# Substitutions in a minibinder, step by step

The target is the putative pyruvate, phosphate dikinase regulatory protein.

Target sequence: MGEVILHLVSEATGQALEAVMRACSAQFQGAAFSPRNWNLIRTRVQVARVLAGIGDEPGPVLSSLTSPDLQNMLRMGCARMGVQVKNILDGTIHFLEQQTGIVAERHPGGQYVMDDTYRRRIDAMQYVISHDDGQKTTDLTKADVVLVGVSRTSKTPTCFYLANRGIRAANIPLVPHAPLPAALQDFPGLVVGLTIDPYTLLEIRRSRVGMMLPGRSIATPGMSATSVRPYIDPQSVQEELQWARRLCTRHKWPVINVTHRSVEETAAAIIDMLEHDGVTGTSPDLDWPGP

Starting binder sequence: MSPEEVQRLVNLFDKVSFKMLTGDFSVSVALEIYDAMIKKLMRIGQKDKAIEFADIAIKKAREDAGPEEEELVDWKEEHFQEIVSQ

Predicted structure:
């Protein structure tokens, strides 16, 4: 009894693509579709990973990618493998353009569509720059999401990656014995805690201190003994992470462990939470039940 | 875009570039963000700046890339050259 492997490739959570596939699959008696979901695919590196996964388990591909660059990369990669790709949006968009006569000729090429996307990116980048320097940690009214965590939990790179997706992310460091900003306590949206393995964090921080203090004979590292020691002390690091985790638990903030996650994977998880309004413990990529 | 709007955008992109050069950004994330900035600069007629960012992005990527990333960087370099040759 063979199942038909079906790859679903989406820029977002894949909800629209899954709904279309569910409606269509109802027309096939005796077929068991086994979906492989590739969600939040927005970069060429991510498409390359999708192509590698398709190569490992060949099967037809359905795509809802809107980027012509990414769709072309997917199409060409699949063609090299002898795999068929169907973009579920292209035909409908083309049909609507033909029926209305409105969209394709009303603005300079794809420039106006890309312009709106780039405007959101620019706005989000400006927001992240303004809040990453610590100058506006209390202006959360414009944030789409707030990232919290102790130092060196990848908050800054993750915020910039989200900004490139048009998402305004605020970066609020969790510092032991410092009060949380009042705006964070009243923030009505998603707050996500980033955490990391204590031993991995210790190694990252020790490496960073080594770069900041070249040569052990510099004249003023003496204050380092009182301020650096807790930063790189194993027990202090573990206590800091435990305190941060308890804080997130108390506020019911979801936590992502970044130890074995890339920035892209962390950002994808955050985006997924945003699109599902903080549904905790539930994956948006539910397996479709087989017949 | 007005000259003031262009300059404001360029200043923002310079700040983003500085953060990526001095922060703990992975090769793939940095290249993706530079890709977006380079494309925007080309659209607003800032070809010299787009070329500058392409050079900065590839130089940093080659400094940071491990063996498994060399093919990505090679592909991105060719991709950026195609974009800025418009």
């Amino acid at each position: 009894m063979g199942e038909v492997i079906l790859h679903l490739v989406s820029e977002a959570t894949g909800q629209a693509l899954e709904a279309v596939m569910r409606a269509c699959s109802a027309q096939f008696q005796g077929a068991a579709f086994s979906p492989r979901n590739w969600n939040l695919i927005r970069t060429r590196v991510q498409v390359a990973r999708v192509l590698a996964g398709i190569g490992d388990e060949p099967g037809p591909v359905l795509s809802s990618l809107t980027s012509p660059d990414l769709q072309n990369m997917l199409r060409m990669g699949c063609a090299r493998m002898g795999v068929q790709v169907k973009n579920i949006l292209d035909g409908t968009i083309h049909f609507l353009e033909q029926q209305t006569g409105i969209v394709a000729e009303r603005h300079p090429g794809g420039q106006y569509v890309m312009d709106d996307t780039y405007r959101r990116r620019i706005d989000a980048m400006q927001y992240v720059i303004s809040h990453d320097d610590g100058q506006k940690t209390t202006d959360l009214t414009k944030a789409d999401v707030v990232l919290v965590g102790v130092s060196r939990t990848s908050k800054t790179p993750t915020c910039f990656y989200l900004a490139n997706r048009g998402i305004r992310a605020a970066n609020i460091p969790l510092v032991p014995h410092a009060p949380l900003p009042a705006a964070l306590q009243d923030f009505p949206g998603l707050v996500v805690g980033l955490t990391i393995d204590p031993y991995t964090l210790l190694e990252i921080r020790r490496s960073r201190v080594g770069m900041m203090l070249p040569g052990r004979s510099i004249a003023t590292p003496g204050m380092s003994a009182t301020s650096v020691r807790p930063y790189i002390d194993p027990q202090s690091v573990q206590e800091e992470l435990q305190w941060a985790r308890r804080l997130c638990t108390r506020h019911k903030w979801p936590v992502i462990n970044v130890t074995h996650r890339s920035v892209e994977e962390t950002a994808a998880a955050i985006i997924d939470m945003l699109e599902h309004d903080g549904v905790t413990g539930t994956s948006p990529d539910l397996d479709w039940p087989g017949p | 875009m007005s000259p003031e709007e262009v300059q404001r955008l360029v200043n923002l992109f310079d700040k983003v570039s500085f953060k990526m050069l001095t922060g703990d950004f992975s090769v793939s994330v940095a290249l993706e963000i530079y890709d977006a900035m380079i494309k925007k600069l080309m659209r607003i007629g800032q070809k010299d700046k787009a070329i500058e960012f392409a050079d900065i992005a590839i130089k940093k990527a080659r400094e940071d890339a491990g063996p498994e990333e060399e093919e990505l960087v090679d592909w991105k370099e060719e991709h950026f050259q195609e974009i800025v040759s418009q």

All structures and binding outcomes here come from computed predictions, not measurements.

## Step 1

Q: Is the binder predicted to bind better or worse after R to L at position 43, in helix 2?

A: Far better. Binder R43 lies against target M114 and Y118, whereas L43 only grazes Y118. The binder shifts, and its L12 reaches target I129. Since leucine makes little contact itself, the benefit may come from removing a long, charged side chain from a hydrophobic patch. This variant becomes the parent sequence.

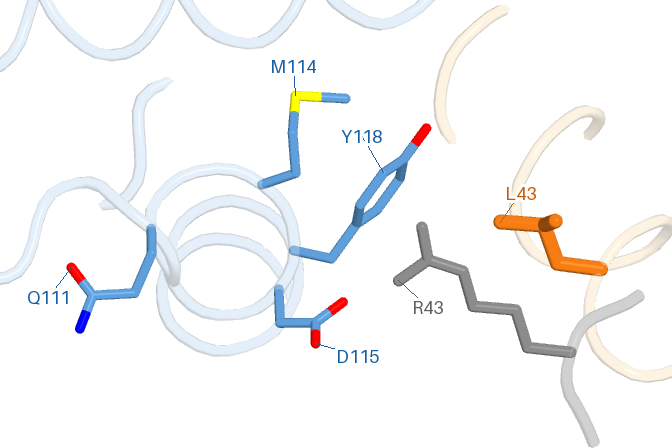
R to L at position 43, with the old side chain gray, the new one orange, and target Q111, M114, D115 and Y118 blue. Only one of the repeated predictions is pictured each time, with dashes for its possible hydrogen bonds; only those that persist from model to model count as bonds in the text.

## Step 2

Q: Is predicted binding lower or higher after E to R at position 32, in helix 2?

A: Much lower. Binder E32 forms a salt bridge with target R165, despite sitting near the like charge of target E264. The variant cannot be placed reliably, but reversing the charge plausibly turns attraction to R165 into repulsion. The parent sequence keeps E32.

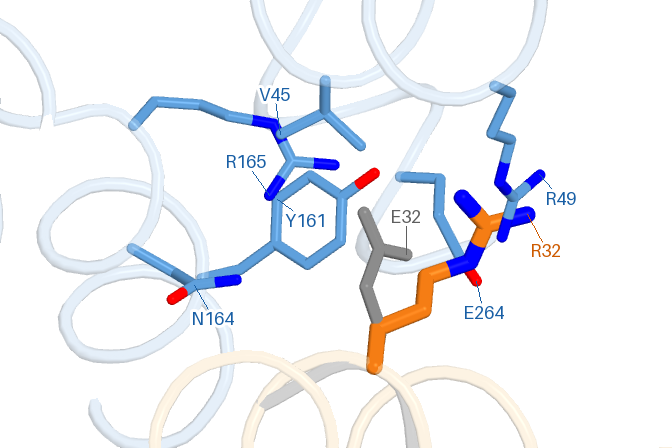
E to R at position 32, overlaid on the parent's pose, near target Y161, R165 and E264.

## Step 3

Q: In your opinion, does L to I at position 9, in helix 1, push predicted affinity up or down?

A: Up, by a lot. Both side chains rest on target I122, which binder L12 now touches too. Isoleucine branches closer to the backbone and may fit more snugly, though the contacts hardly explain so large a gain. I9 joins the parent sequence.

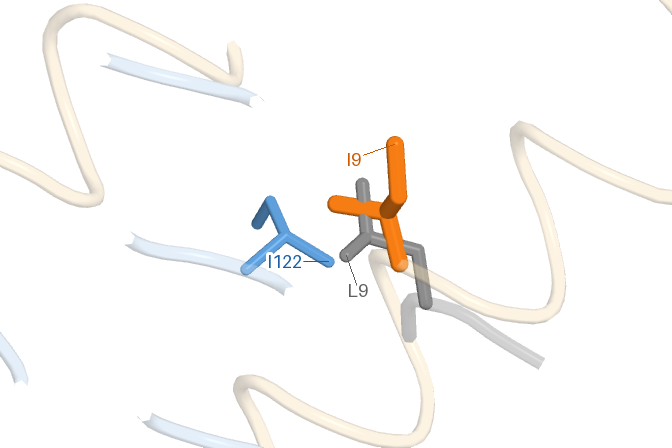
L to I at position 9, beside target I122.

## Step 4

Q: Should we expect better or worse binding after L to Q at position 12 together with E to T at position 32?

A: Far worse, with no dependable pose predicted. In the parent sequence, L12 on helix 1 contacts target I122, M125, Q126 and I129, while E32 meets target Y161 and R165. Glutamine brings a polar group to a mostly hydrophobic patch, and threonine cannot form the salt bridge. Either or both could be responsible, and neither is kept.

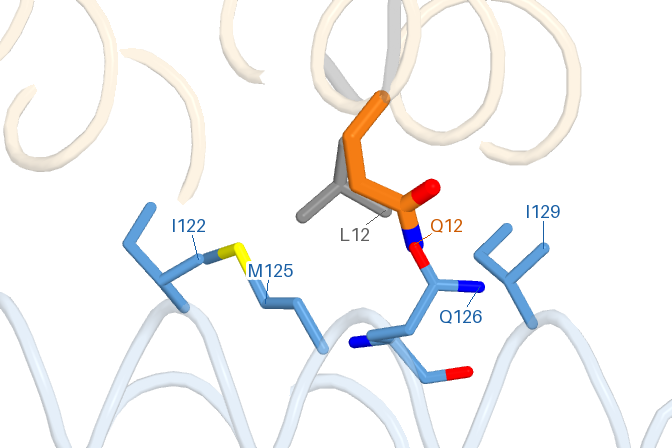
L to Q at position 12, overlaid on the parent's pose, with target I122, M125, Q126 and I129.

## Step 5

Q: Is modelled binding lower or higher after A to T at position 36 and K to I at position 40, both in helix 2?

A: Higher. Binder A36 only brushes the target, whereas T36 hydrogen-bonds to target R121 and N164 and packs against R121 and M125. Binder I40 keeps the lysine's contact with target Y118 and adds I122.

The pose also moves. Binder M20 meets target F160, and binder E32 gains a salt bridge to target R44 and a backbone hydrogen bond with N164, while helix 1 loses some packing on target I122 and M125. A hydroxyl beside polar partners and a hydrocarbon beside nonpolar ones both seem suitable, but their effects cannot be separated. Both substitutions enter the parent sequence.

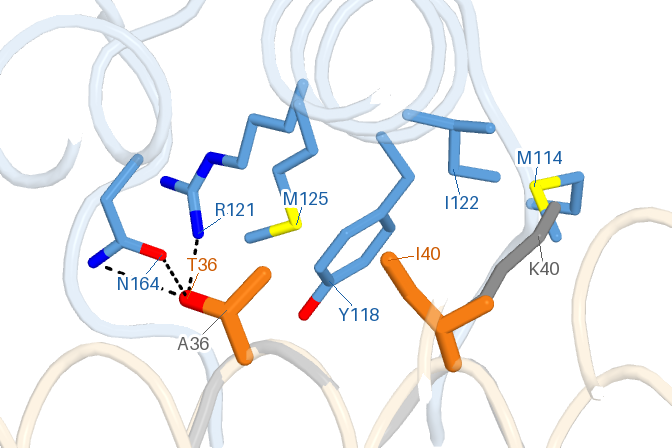
A to T at position 36 and K to I at position 40, with the old binder overlaid on the new pose, near target Y118, R121, I122, M125 and N164.

## Step 6

Q: Would you say Q to R at position 86, the binder's last residue, moves predicted affinity up or down?

A: Neither direction, it seems. Binder Q86 touches target G110, and R86 touches target H107 instead. The salt bridge from binder E32 to target R44 disappears at no evident cost. The parent sequence stays.

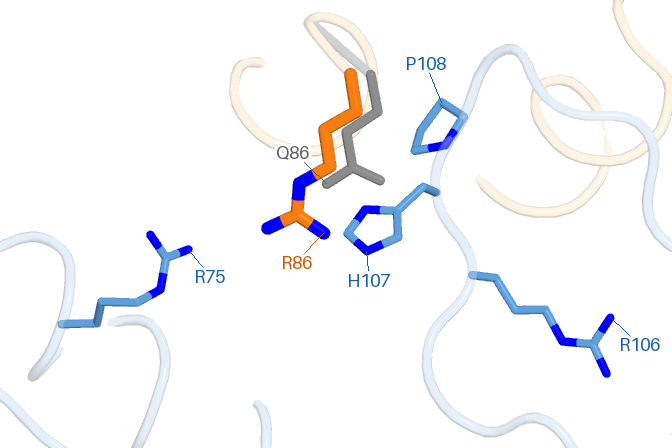
Q to R at position 86, with the old binder overlaid on the new pose, near target R106, H107 and P108.

## Step 7

Q: Is the binder expected to bind better or worse after L to I at position 43?

A: Neither; it should be similar. Both isomers cover target Y112, V113, M114 and Y118, suggesting that this patch accepts either shape. Elsewhere, binder E32 and L72 let go of target R44, and binder W75 of target M73. L43 remains.

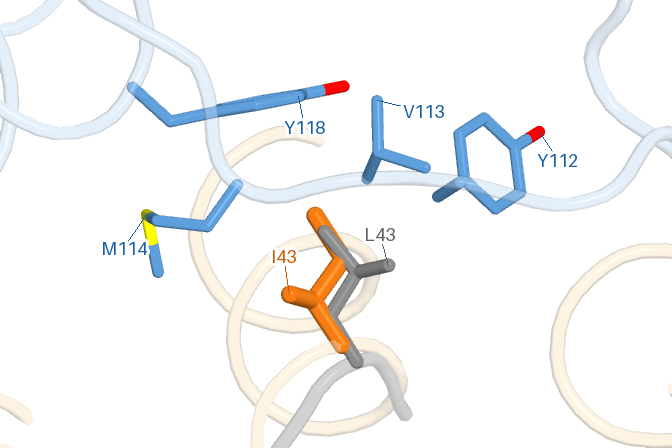
L to I at position 43, against target Y112, V113, M114 and Y118.

## Step 8

Q: Is computed binding lower or higher after K to M at position 39, in helix 2, plus W to R at position 75, in helix 4?

A: Essentially the same. As the binder shifts, position 39 trades target Y112 for L40 and Y118. Binder W75 lies across target R44, D69, M73 and M76, but R75 finds no stable partner. The tryptophan may be dispensable, or the methionine may offset its loss. Neither substitution is carried forward.

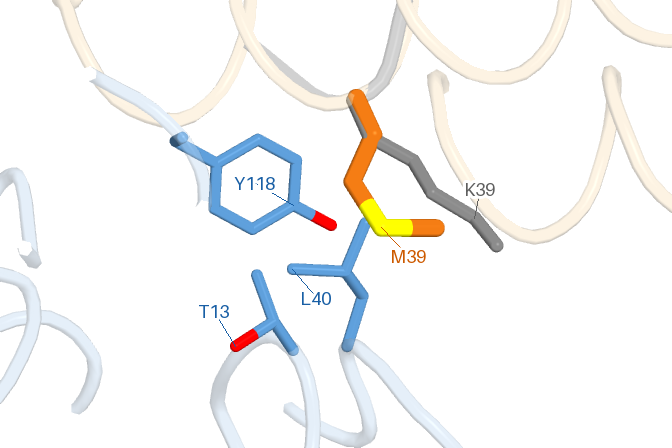
K to M at position 39, with the old binder overlaid on the new pose, near target T13, L40 and Y118.

## Step 9

Q: Do you think E to K at position 71, in helix 4, sends predicted affinity up or down?

A: Apparently neither. Binder E71 forms a salt bridge with target R80, while K71 makes no lasting contact in the shifted pose. The bridge seems to contribute little, as is common when water competes for the charges. The parent sequence retains E71.

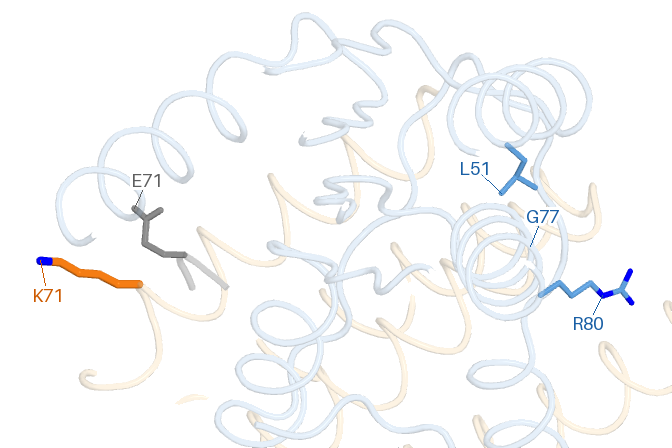
E to K at position 71, with target L51, G77 and R80.

## Step 10

Q: Would predicted binding be better or worse after L to V at position 43?

A: Neither; it should be comparable. The shorter valine loses target Y118 but keeps Y112, V113 and M114. Meanwhile, binder M1 reaches target M114, and binder L12 and F13 reach target I122, perhaps compensating. The parent sequence is unchanged.

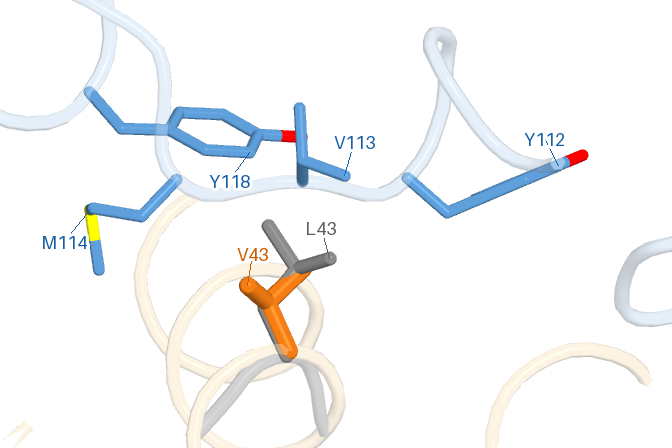
L to V at position 43, with the old binder overlaid on the new pose, beside target Y112, V113, M114 and Y118.

## Step 11

Q: Is expected binding lower or higher after K to H at position 19, in helix 1?

A: About the same. Histidine gives up the lysine's salt bridge with target D132 but still leans on target F160. That packing may matter more than the charge, or new contacts, such as binder V16 with target M125, may make up the difference. K19 stays.

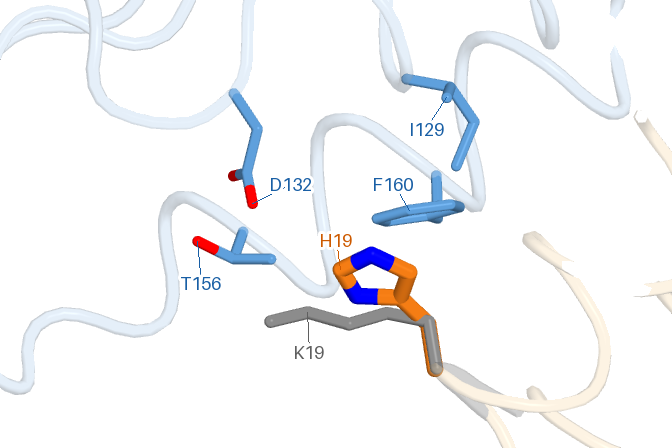
K to H at position 19, near target I129, D132, T156 and F160.

## Step 12

Q: What is your guess: does K to W at position 39 push modelled affinity up or down?

A: Neither way, it appears. Binder K39 rests against target Y112, whereas W39 has no consistent contact and the pose shifts. A large aromatic ring presumably offers little without a surface to settle on. The substitution is dropped.

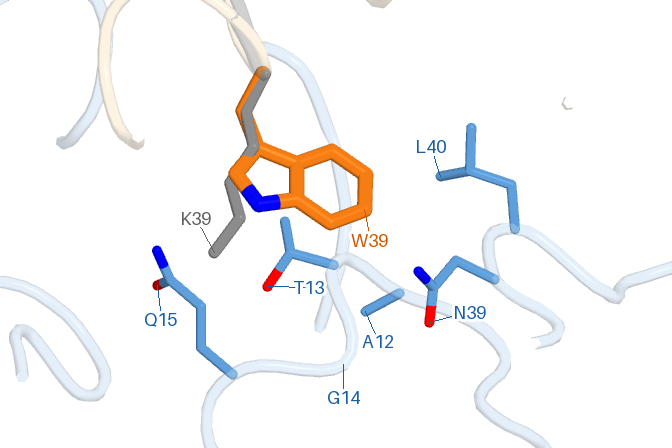
K to W at position 39, with the old binder overlaid on the new pose, near target T13, Q15, N39 and L40.

## Step 13

Q: Is the binder predicted to bind better or worse after L to M at position 12?

A: Neither; the two come out alike. Both side chains touch target M125 and Q126, with methionine exchanging I129 for I122 as the binder repositions. Staying hydrophobic may be enough here. The parent sequence keeps L12.

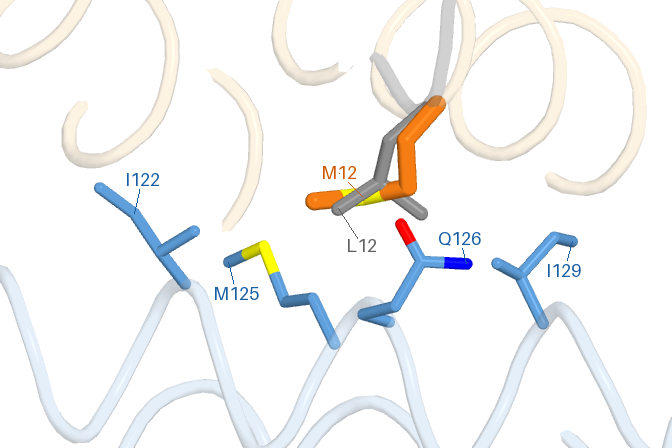
L to M at position 12, with the old binder overlaid on the new pose, among target I122, M125, Q126 and I129.

## Step 14

Q: Is predicted binding lower or higher after Q to L at position 86?

A: Essentially unchanged. The binder's tail moves from target G110 to G109, and the altered pose loses some helix 4 contacts. With polar, charged and hydrophobic residues faring alike, this position seems to have little preference. Q86 is retained.

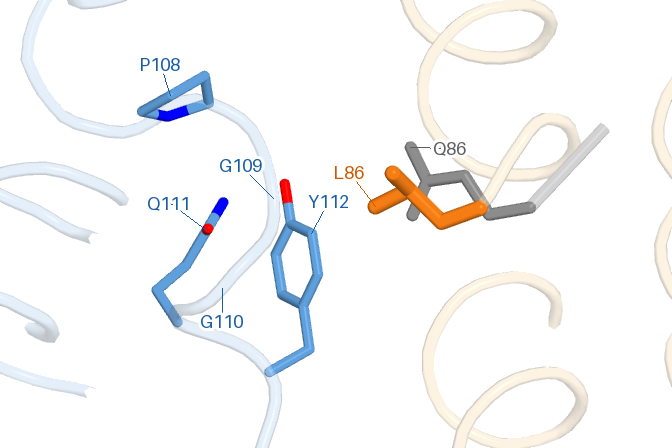
Q to L at position 86, alongside target P108 through Y112.

## Step 15

Q: In your view, does V to R at position 29, in helix 2, drive computed affinity up or down?

A: Down. Binder V29 nestles against target Y161, V263 and E264, while R29 keeps only V263. Binder S28 loses its hydrogen bond to target E264, and binder E32 its links to target R44 and N164. Arginine forms no salt bridge with E264 and is probably too long and polar for this spot. V29 stays.

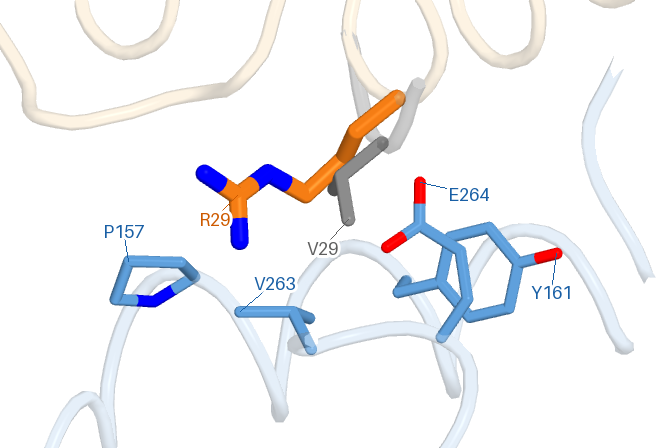
V to R at position 29, near target P157, Y161, V263 and E264.

## What the predictions favor

The best design is the variant from step 5, predicted to bind far better than the start. It carries I9, T36, I40 and L43.

Final binder sequence: MSPEEVQRIVNLFDKVSFKMLTGDFSVSVALEIYDTMIKILMLIGQKDKAIEFADIAIKKAREDAGPEEEELVDWKEEHFQEIVSQ

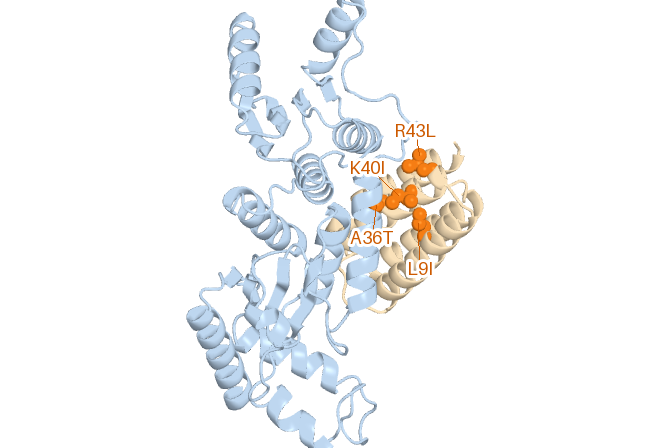
The final complex, with the target pale blue, the binder pale orange, and side chains that differ from the start as orange spheres.

The predictions favor hydrophobic side chains facing target Y118, I122, M125 and I129. On the binder, that means isoleucine over leucine at position 9, leucine or methionine at 12, and leucine, isoleucine or valine at 43. Binder T36 and I40 are favored as a pair, combining hydrogen bonds to target R121 and N164 with nonpolar packing.

Near target Y161, they favor compact valine at binder position 29 and glutamate at 32, although the glutamate's salt bridge to target R44 appears dispensable. Binder V16, M20, F25 and I33 surround target F160 in the modelled complex, but no step tests them.

Binder positions 19, 39, 71 and 86 tolerate the substitutions tried without predicted gain, as does 75 when changed alongside 39. The choices to avoid, according to the predictions, are arginine at 29, 32 or 43, and glutamine at 12 combined with threonine at 32.